Engineer: This site poses a mixed chemical problem: exposed aromatic and aliphatic side chains lie among aspartates, a glutamine and a lysine, so a binder must cover greasy surface while satisfying polar groups. The target is a DUF1491 family protein from Rhodobacterales: MTRLVTEFWVHAYIKRLELQNISAYVIAHGDNTAGAVLVKVATLDGQARLMHRSYDLQNGDLSWNELSSGIESDVDALIAKQRSFDPDLWVIEVESSSGKHLLGKD

The starting nanobody, numbered sequentially rather than by an antibody scheme, is: ELQLVESGGGLVQAGGSLTVSCAASGRAIFTFVMAWSRQAPGKERELVAGISVAGNTFYADTVKGRFTISRDNAKNTLYLQMNSLKPEDTAMYYCAASAGLLSDTVSVYDYWGQGTQVTVSG

A model of the two together, with the target as the first chain:
């Protein structure tokens, strides 16, 4: 399996952000083994982006794509809705004024 | 390549029941979040039920209590049991899969079938 167990991936991701002086923390703790992950990128100007994993149908690779962006309170409401569907969901907040998030291309 | 083929649609009277199936091939479904959506003519596609890898389920309010999603990983097949059907349930029903997020948002789902028609007559 590939697979980093979700808990390990989350901790490694937050550590990578920390090494770049980007604050991040867990808003919702999901299932340690196989929980899905949402990443909120707050740009500290009242705006945010919400990122999720999807497949690229051309090559079959996993990548991070934007689920939504805009006013941070609207993004937070969407997060609350997604959490209501799946108690196993991880949510990570990344506080990055530049929008840098390290989920692939910045 | 995950490929999804729906079957089991048809004509049913209001108040009746129907099960639709989605046969998957190319990849095993146990690693995916699976969902059912529907689209009536002239309307946008909407998610009606989903099931996570761990077995957590979501239902749209319009079908909650009447529809049950389930999967059989050994047969690589997803099911939607539809009870107490109403004319408003008439739509093309599509099977879908995502990389891990269980959501009511269509853009989350990457793989889609071609659909099976369900028609509920009053």
């Amino acid at each position: 399996m590939t697979r980093l167990v979700t808990e390990f991936w989350v901790h490694a991701y937050i550590k990578r952000l920390e090494l770049q002086n980007i604050s991040a923390y867990v808003i919702a703790h999901g299932d340690n083994t196989a929980g899905a992950v949402l990443v909120k990128v707050a740009t500290l100007d009242g705006q945010a982006r919400l990122m999720h994993r999807s497949y690229d149908l051309q090559n079959g690779d996993l990548s991070w794509n934007e689920l939504s962006s805009g006013i941070e309170s609207d993004v937070d409401a969407l997060i609350a809705k997604q959490r209501s569907f799946d108690p196993d969901l991880w949510v990570i907040e990344v506080e990055s004024s530049s929008g840098k998030h390290l989920l692939g291309k910045d | 390549e995950l490929q999804l083929v729906e079957s089991g649609g048809g004509l049913v009277q209001a108040g009746g029941s129907l099960t639709v199936s989605c046969a998957a091939s190319g990849r095993a479904i146990f690693t995916f979040v699976m969902a059912w959506s529907r689209q009536a003519p002239g309307k946008e596609r909407e998610l009606v039920a989903g099931i996570s890898v761990a077995g957590n389920t979501f239902y749209a309010d319009t079908v909650k209590g009447r529809f049950t999603i389930s999967r059989d990983n050994a047969k690589n097949t997803l099911y939607l049991q539809m009870n107490s059907l109403k004319p408003e349930d008439t739509a093309m029903y599509y099977c879908a899969a995502s990389a891990g997020l269980l959501s009511d948002t269509v853009s989350v789902y990457d793989y889609w079938g071609q659909g099976t028609q369900v028609t509920v007559s009053g």

Analyst: Every structure and binding effect here is a prediction, with no measurement behind it. At the start, the binder's CDR1 meets target Y55, and CDR2 faces the target's F85 to D88 stretch. CDR3 spans the target strand carrying H52 and Y55 and the helix carrying K81, Q82 and F85. Each mutant is compared with the reference, the best design so far.

Engineer: What does R27Y+S103I+S107K+Y111F do?

Analyst: It is predicted to bind far worse. In the reference, binder R27 and S103 hydrogen-bond to target Y55 and Q82, binder Y111 rests on target Y55 and L57, and binder S107 has no steady partner. The mutant cannot be placed reliably, so lost hydrogen bonds are only a possible cause.

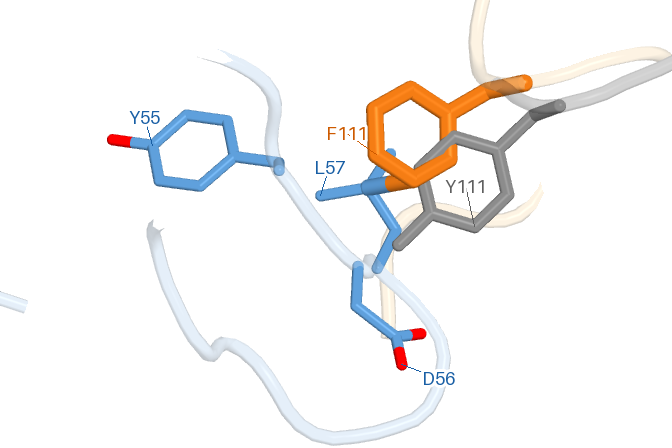
Binder Y111F near target Y55, D56 and L57, with the old side chain gray, the new one orange and target residues blue. In every panel, a dashed line is a polar contact in that particular model; some don't hold up in repeat predictions, and the text doesn't count them.

Engineer: And A54S+F58L+V106S+V108D?

Analyst: The modelled interaction gets much weaker, with no dependable pose. Beforehand, binder F58 lies on target F85, binder A54 grazes target D88, and binder V108 grazes target H52 and L67. A charge near that leucine could be costly, but the mutations cannot be judged separately.

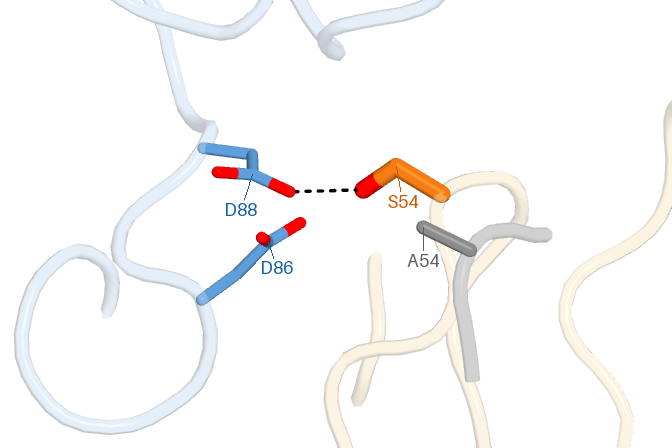
Binder A54S near target D86 and D88.

Engineer: What about V108W, in CDR3?

Analyst: It is expected to hurt badly. Valine only brushes target H52 and L67, yet tryptophan leaves the binding arrangement uncertain. Light contact apparently need not mean room for a large ring.

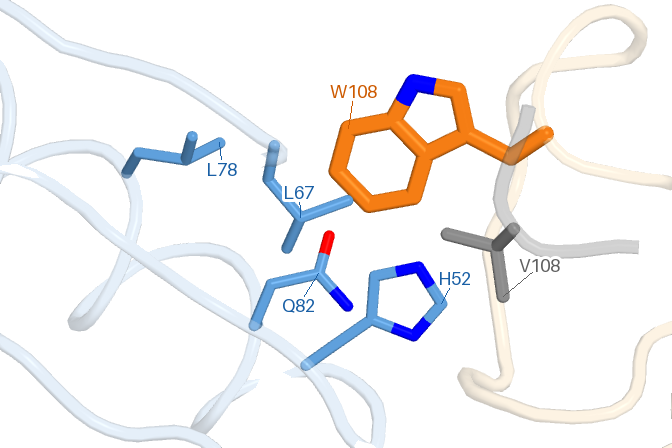
Binder V108W with target H52, L67, L78 and Q82.

Engineer: How does L101P fare in that loop?

Analyst: It is expected to be a weaker binder. Leucine lies against target L38 and H52, while proline keeps only L38. The backbone hydrogen bond of binder L102 moves from target Q82 to D86, binder N56 loses its bond to D86, and binder S52 gains one to target D88. Proline's constrained backbone may shift the loop.

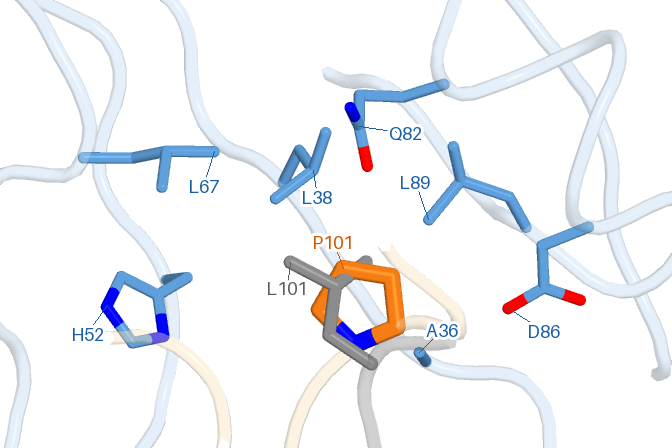
Binder L101P among target A36, L38, H52, L67, Q82, D86 and L89.

Engineer: And D104M, also in CDR3?

Analyst: Predicted binding is far worse. The aspartate forms a salt bridge with target K81 and leans on F85. Methionine gives no trustworthy pose, plausibly because it cannot pair with the lysine's charge.

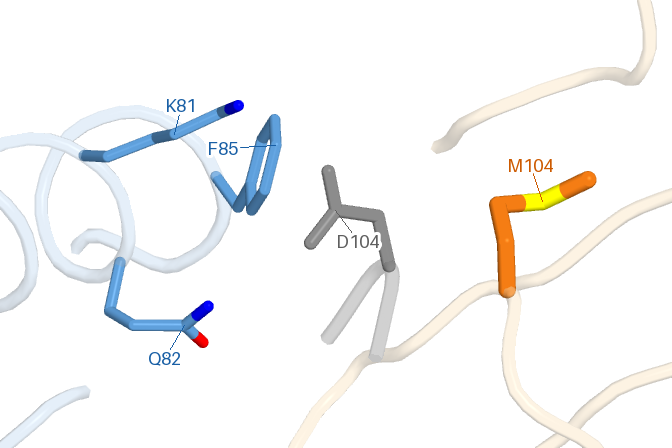
Binder D104M beside target K81, Q82 and F85.

Engineer: What does F58L do alone, in CDR2?

Analyst: It is predicted to bind better, and becomes the reference. Both side chains sit against target F85, so the contacts do not explain the gain. The smaller leucine may simply fit that ring more comfortably.

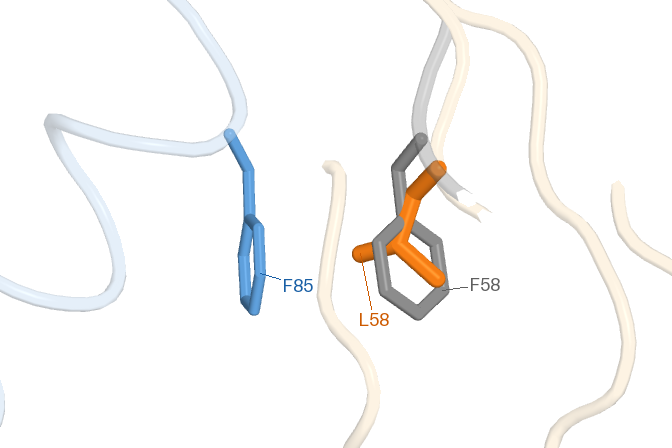
Binder F58L beside target F85.

Engineer: How about S103T, in CDR3?

Analyst: The modelled interaction is essentially unchanged, so the reference keeps serine. Threonine's hydroxyl preserves the hydrogen bond to target Q82, while binder L102 slips off target F85.

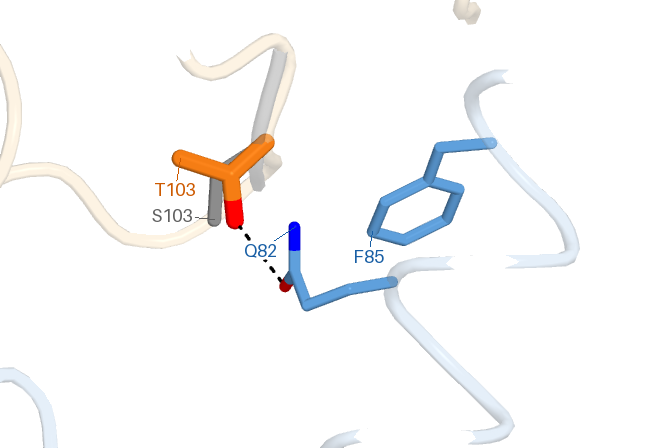
Binder S103T with target Q82 and F85.

Engineer: What happens with N56L+L101Y+D110S+Y111L?

Analyst: The set is expected to hurt. Binder N56L gives up hydrogen bonds to target D86 and D88. Binder Y101 adds contact with target A36, Q82 and L89 and a hydrogen bond to H52. Binder S110 bonds to the backbone of target Y55 and L57, but binder L111 and F32 leave Y55 and lie on L57. Losses at the aspartates and Y55 may outweigh the new contacts.

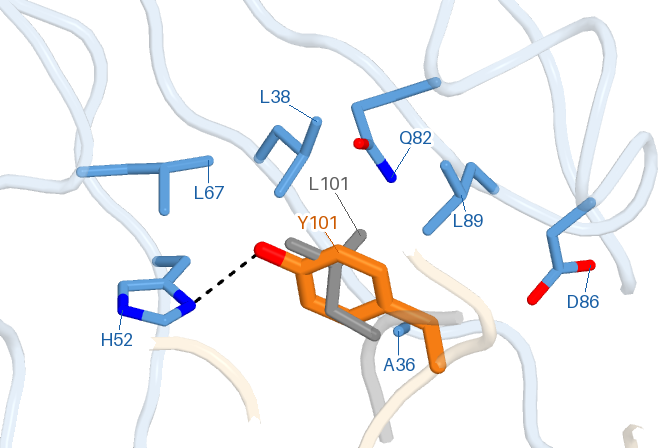
Binder L101Y among target A36, L38, H52, L67, Q82, D86 and L89.

Engineer: And L58I+D104R+D110L+Y111I?

Analyst: This is expected to be a much weaker binder, and its placement is unresolved. Arginine puts a positive charge where binder D104 pairs with target K81, and leucine cannot replace the polar side chain of binder D110 at the target Y55 backbone. Either could contribute.

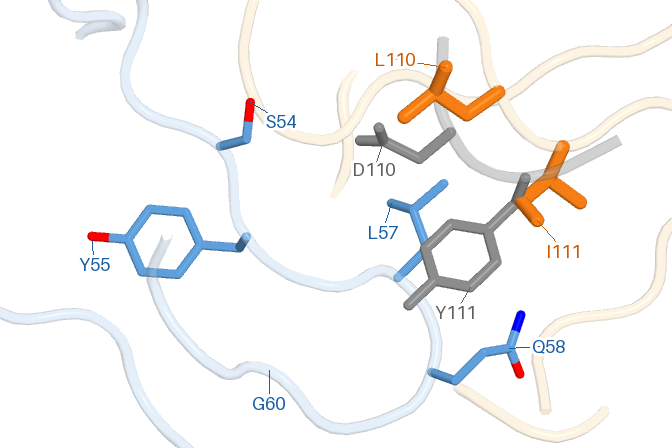
Binder D110L+Y111I near target S54, Y55, L57, Q58 and G60.

Engineer: What about L102Y+S103D+V108E+Y111K, all in CDR3?

Analyst: It is predicted to bind far worse, without a settled pose. In the reference, these positions meet target F85, Q82, H52 and the Y55/L57 pair, respectively. Burying new charges against largely uncharged partners may be the cost.

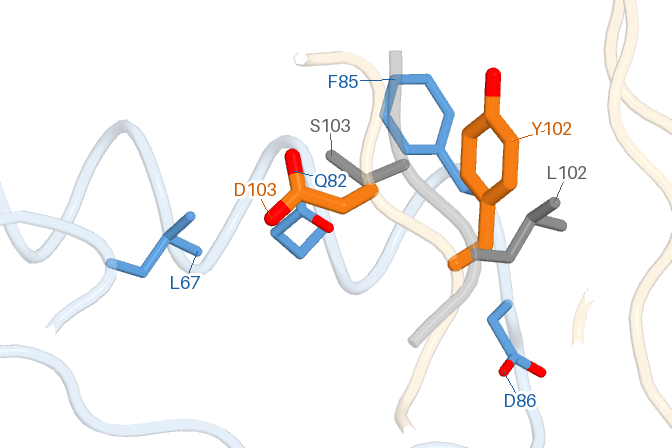
Binder L102Y+S103D, laid onto the reference pose, with target L67, Q82, F85 and D86.

Engineer: How does A99V+D104G+V108T+D110P compare?

Analyst: The modelled interaction gets far weaker, and no reliable complex emerges. Glycine removes the charge that pairs with target K81, while proline cannot hydrogen-bond through its side chain to target Y55. Valine might also crowd the spot where binder A99 meets target S54 and Y55.

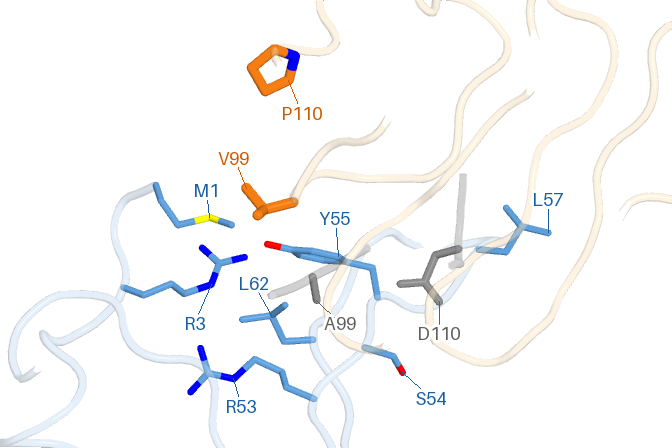
Binder A99V+D110P with target M1, R3, R53, S54, Y55, L57 and L62.

Engineer: And V108Y?

Analyst: It is expected to hurt greatly. The reference valine rests on target H52, whereas tyrosine lies on target L67, which binder L101 now touches too. The ring seems not to fit the space valine occupies.

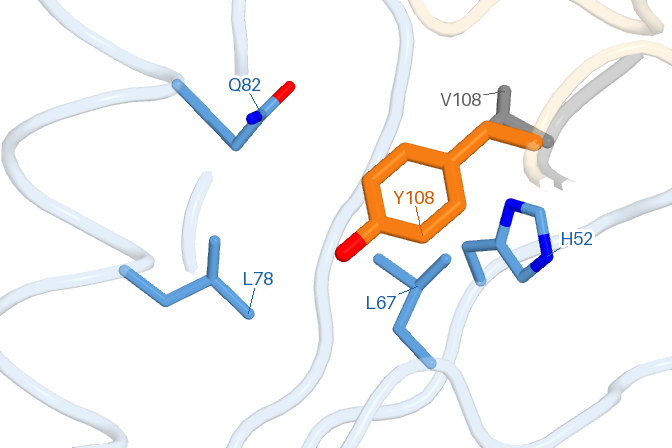
Binder V108Y with target H52, L67, L78 and Q82.

Engineer: What does F30S+A54S+S103T+V106L do?

Analyst: It is expected to be a stronger binder, and all four mutations enter the reference. Binder S54 hydrogen-bonds to target D88, which alanine only grazes, and binder T103 keeps the bond to target Q82. Binder positions 30 and 106 make no lasting contact before or after, while binder L101 and L102 lose target H52 and F85, respectively. The new hydrogen bond is a plausible cause, though it is not isolated.

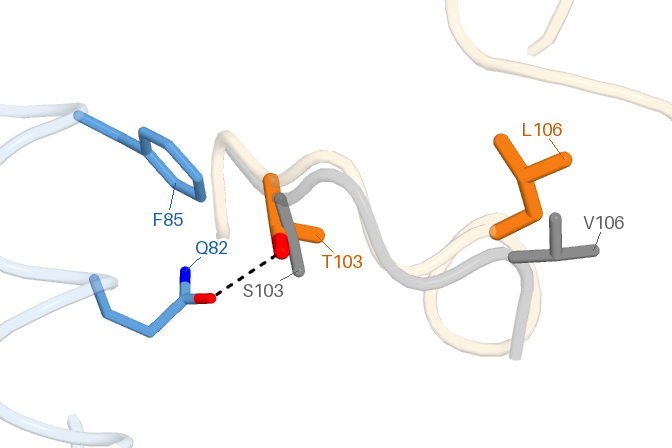
Binder S103T+V106L with target Q82 and F85.

Engineer: How about V108H?

Analyst: Predicted binding is much worse. Like tyrosine, histidine trades target H52 for L67. Binder A99 also loses target R53, and binder D110 loses target S54 and its bond to the Y55 backbone. A ring here may lever CDR3 away from the strand.

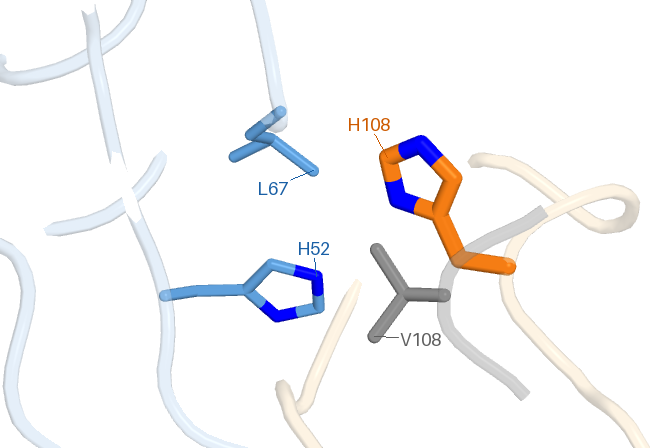
Binder V108H beside target H52 and L67.

Engineer: And Y111L by itself?

Analyst: The modelled interaction gets weaker. Tyrosine, at the end of CDR3, covers target Y55 and L57, but leucine reaches only L57. That suggests the contact between aromatic rings matters.

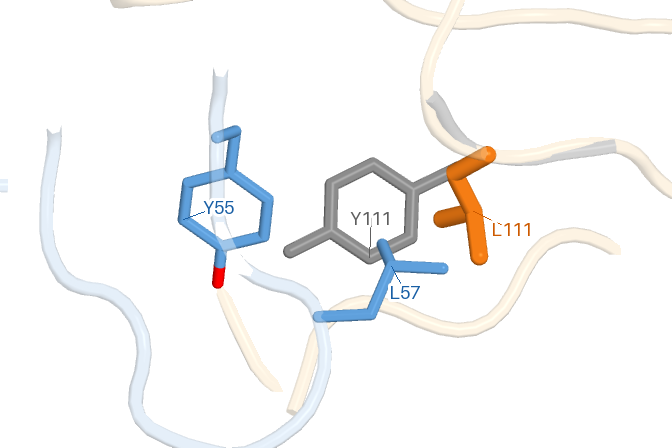
Binder Y111L beside target Y55 and L57.

Engineer: What comes of S54A+L58K+T103S+L106V?

Analyst: This mutant is predicted to bind far worse. Hydrogen bonds vanish from binder 54 to target D88, binder N56 to target D86, and the binder L102 backbone to target Q82, although binder V53 and L102 gain contact with target A34 and F85. Lysine still lies on F85, where its charge may be unwelcome, but the accompanying reversions prevent singling it out.

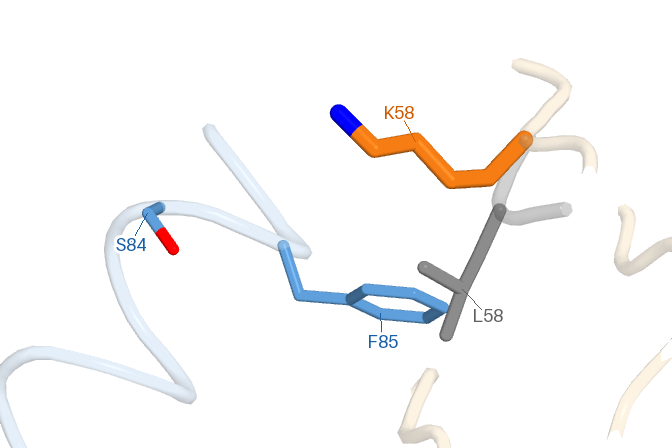
Binder L58K near target S84 and F85.

Engineer: What about S54N, in CDR2?

Analyst: It is expected to help, and is carried into the reference. Asparagine keeps the hydrogen bond to target D88 and adds one to D31. Its longer amide side chain probably bridges carboxylates that serine's hydroxyl cannot span.

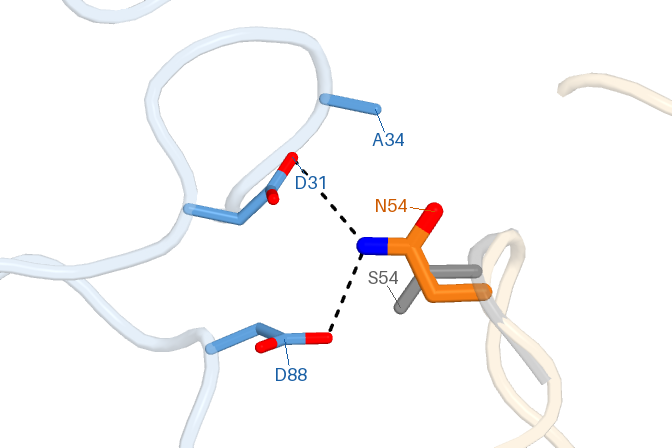
Binder S54N with target D31, A34 and D88.

Engineer: And N54R+A99L+L102K+V108Y?

Analyst: A much weaker binder is expected, with no credible placement. The mutant replaces the amide bridging target D31 and D88, enlarges the alanine against target R53 to Y55, and swaps the leucine on target D86 for lysine. V108Y is already predicted to hurt badly alone, so little follows about the others.

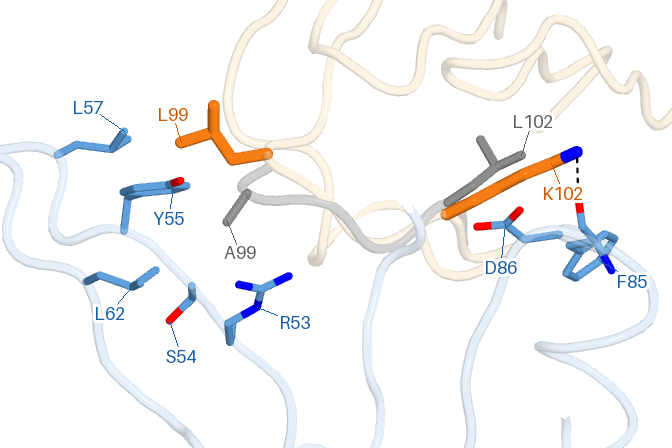
Binder A99L+L102K with target R53, S54, Y55, L57, L62, F85 and D86.

Engineer: How does A99F+D104E+T105F+D110N fare?

Analyst: The modelled interaction gets far weaker. Binder E104 keeps the salt bridge to target K81 but leaves F85, and binder F105 reaches target L78 as well as L67. Binder F99 retains only target Y55, which binder N110 abandons for target L57. Binder R27 and F32 stop resting on Y55, and binder N54 loses target D31. Added bulk may displace the binder from the strand.

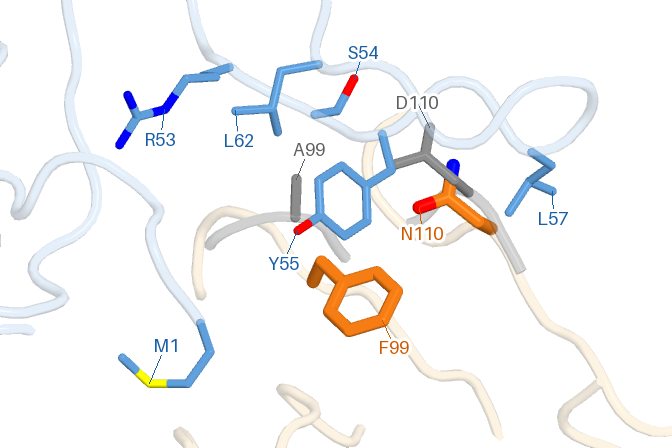
Binder A99F+D110N with target M1, R53, S54, Y55, L57 and L62.

Engineer: Which design comes out best overall?

Analyst: The one carrying F30S+A54N+F58L+S103T+V106L. It has a confidently modelled interface and is predicted to bind far better than the start. Its sequence is: ELQLVESGGGLVQAGGSLTVSCAASGRAISTFVMAWSRQAPGKERELVAGISVNGNTLYADTVKGRFTISRDNAKNTLYLQMNSLKPEDTAMYYCAASAGLLTDTLSVYDYWGQGTQVTVSG

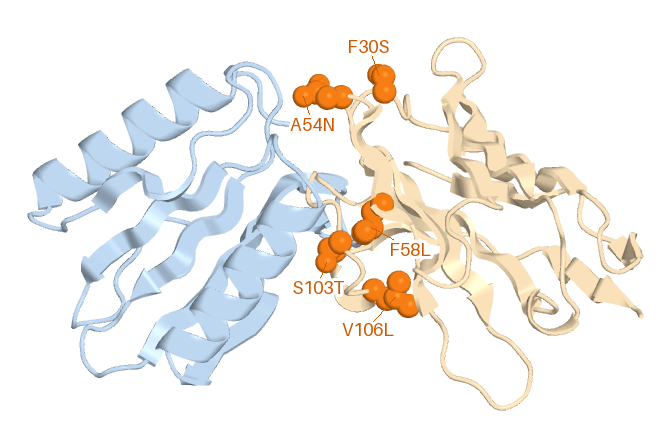
The whole final complex, with the target pale blue, the binder pale orange and side chains that differ from the start as orange spheres.

Engineer: So what does this target want from a binder?

Analyst: At the target's acidic loops, the predictions favor neutral hydrogen-bond donors: binder N54 for target D31 and D88, and binder N56 for target D86 and D88. Along the helix, they favor binder L58 against target F85, serine or threonine at binder 103 and the L102 backbone for target Q82, and binder D104 opposite target K81.

Around target Y55, they favor keeping the binder's R27, F32, small A99, polar D110 and aromatic Y111, though of these only Y111 is examined alone. Binder L101 covers target L38, and compact binder V108 sits against target H52.

The predictions argue against rings at binder 108, proline at 101, leucine at 111 and losing the negative charge at 104. Less certainly, since the evidence comes from combined mutations, they disfavor new charges against nonpolar patches and extra packing gained at the expense of existing hydrogen bonds.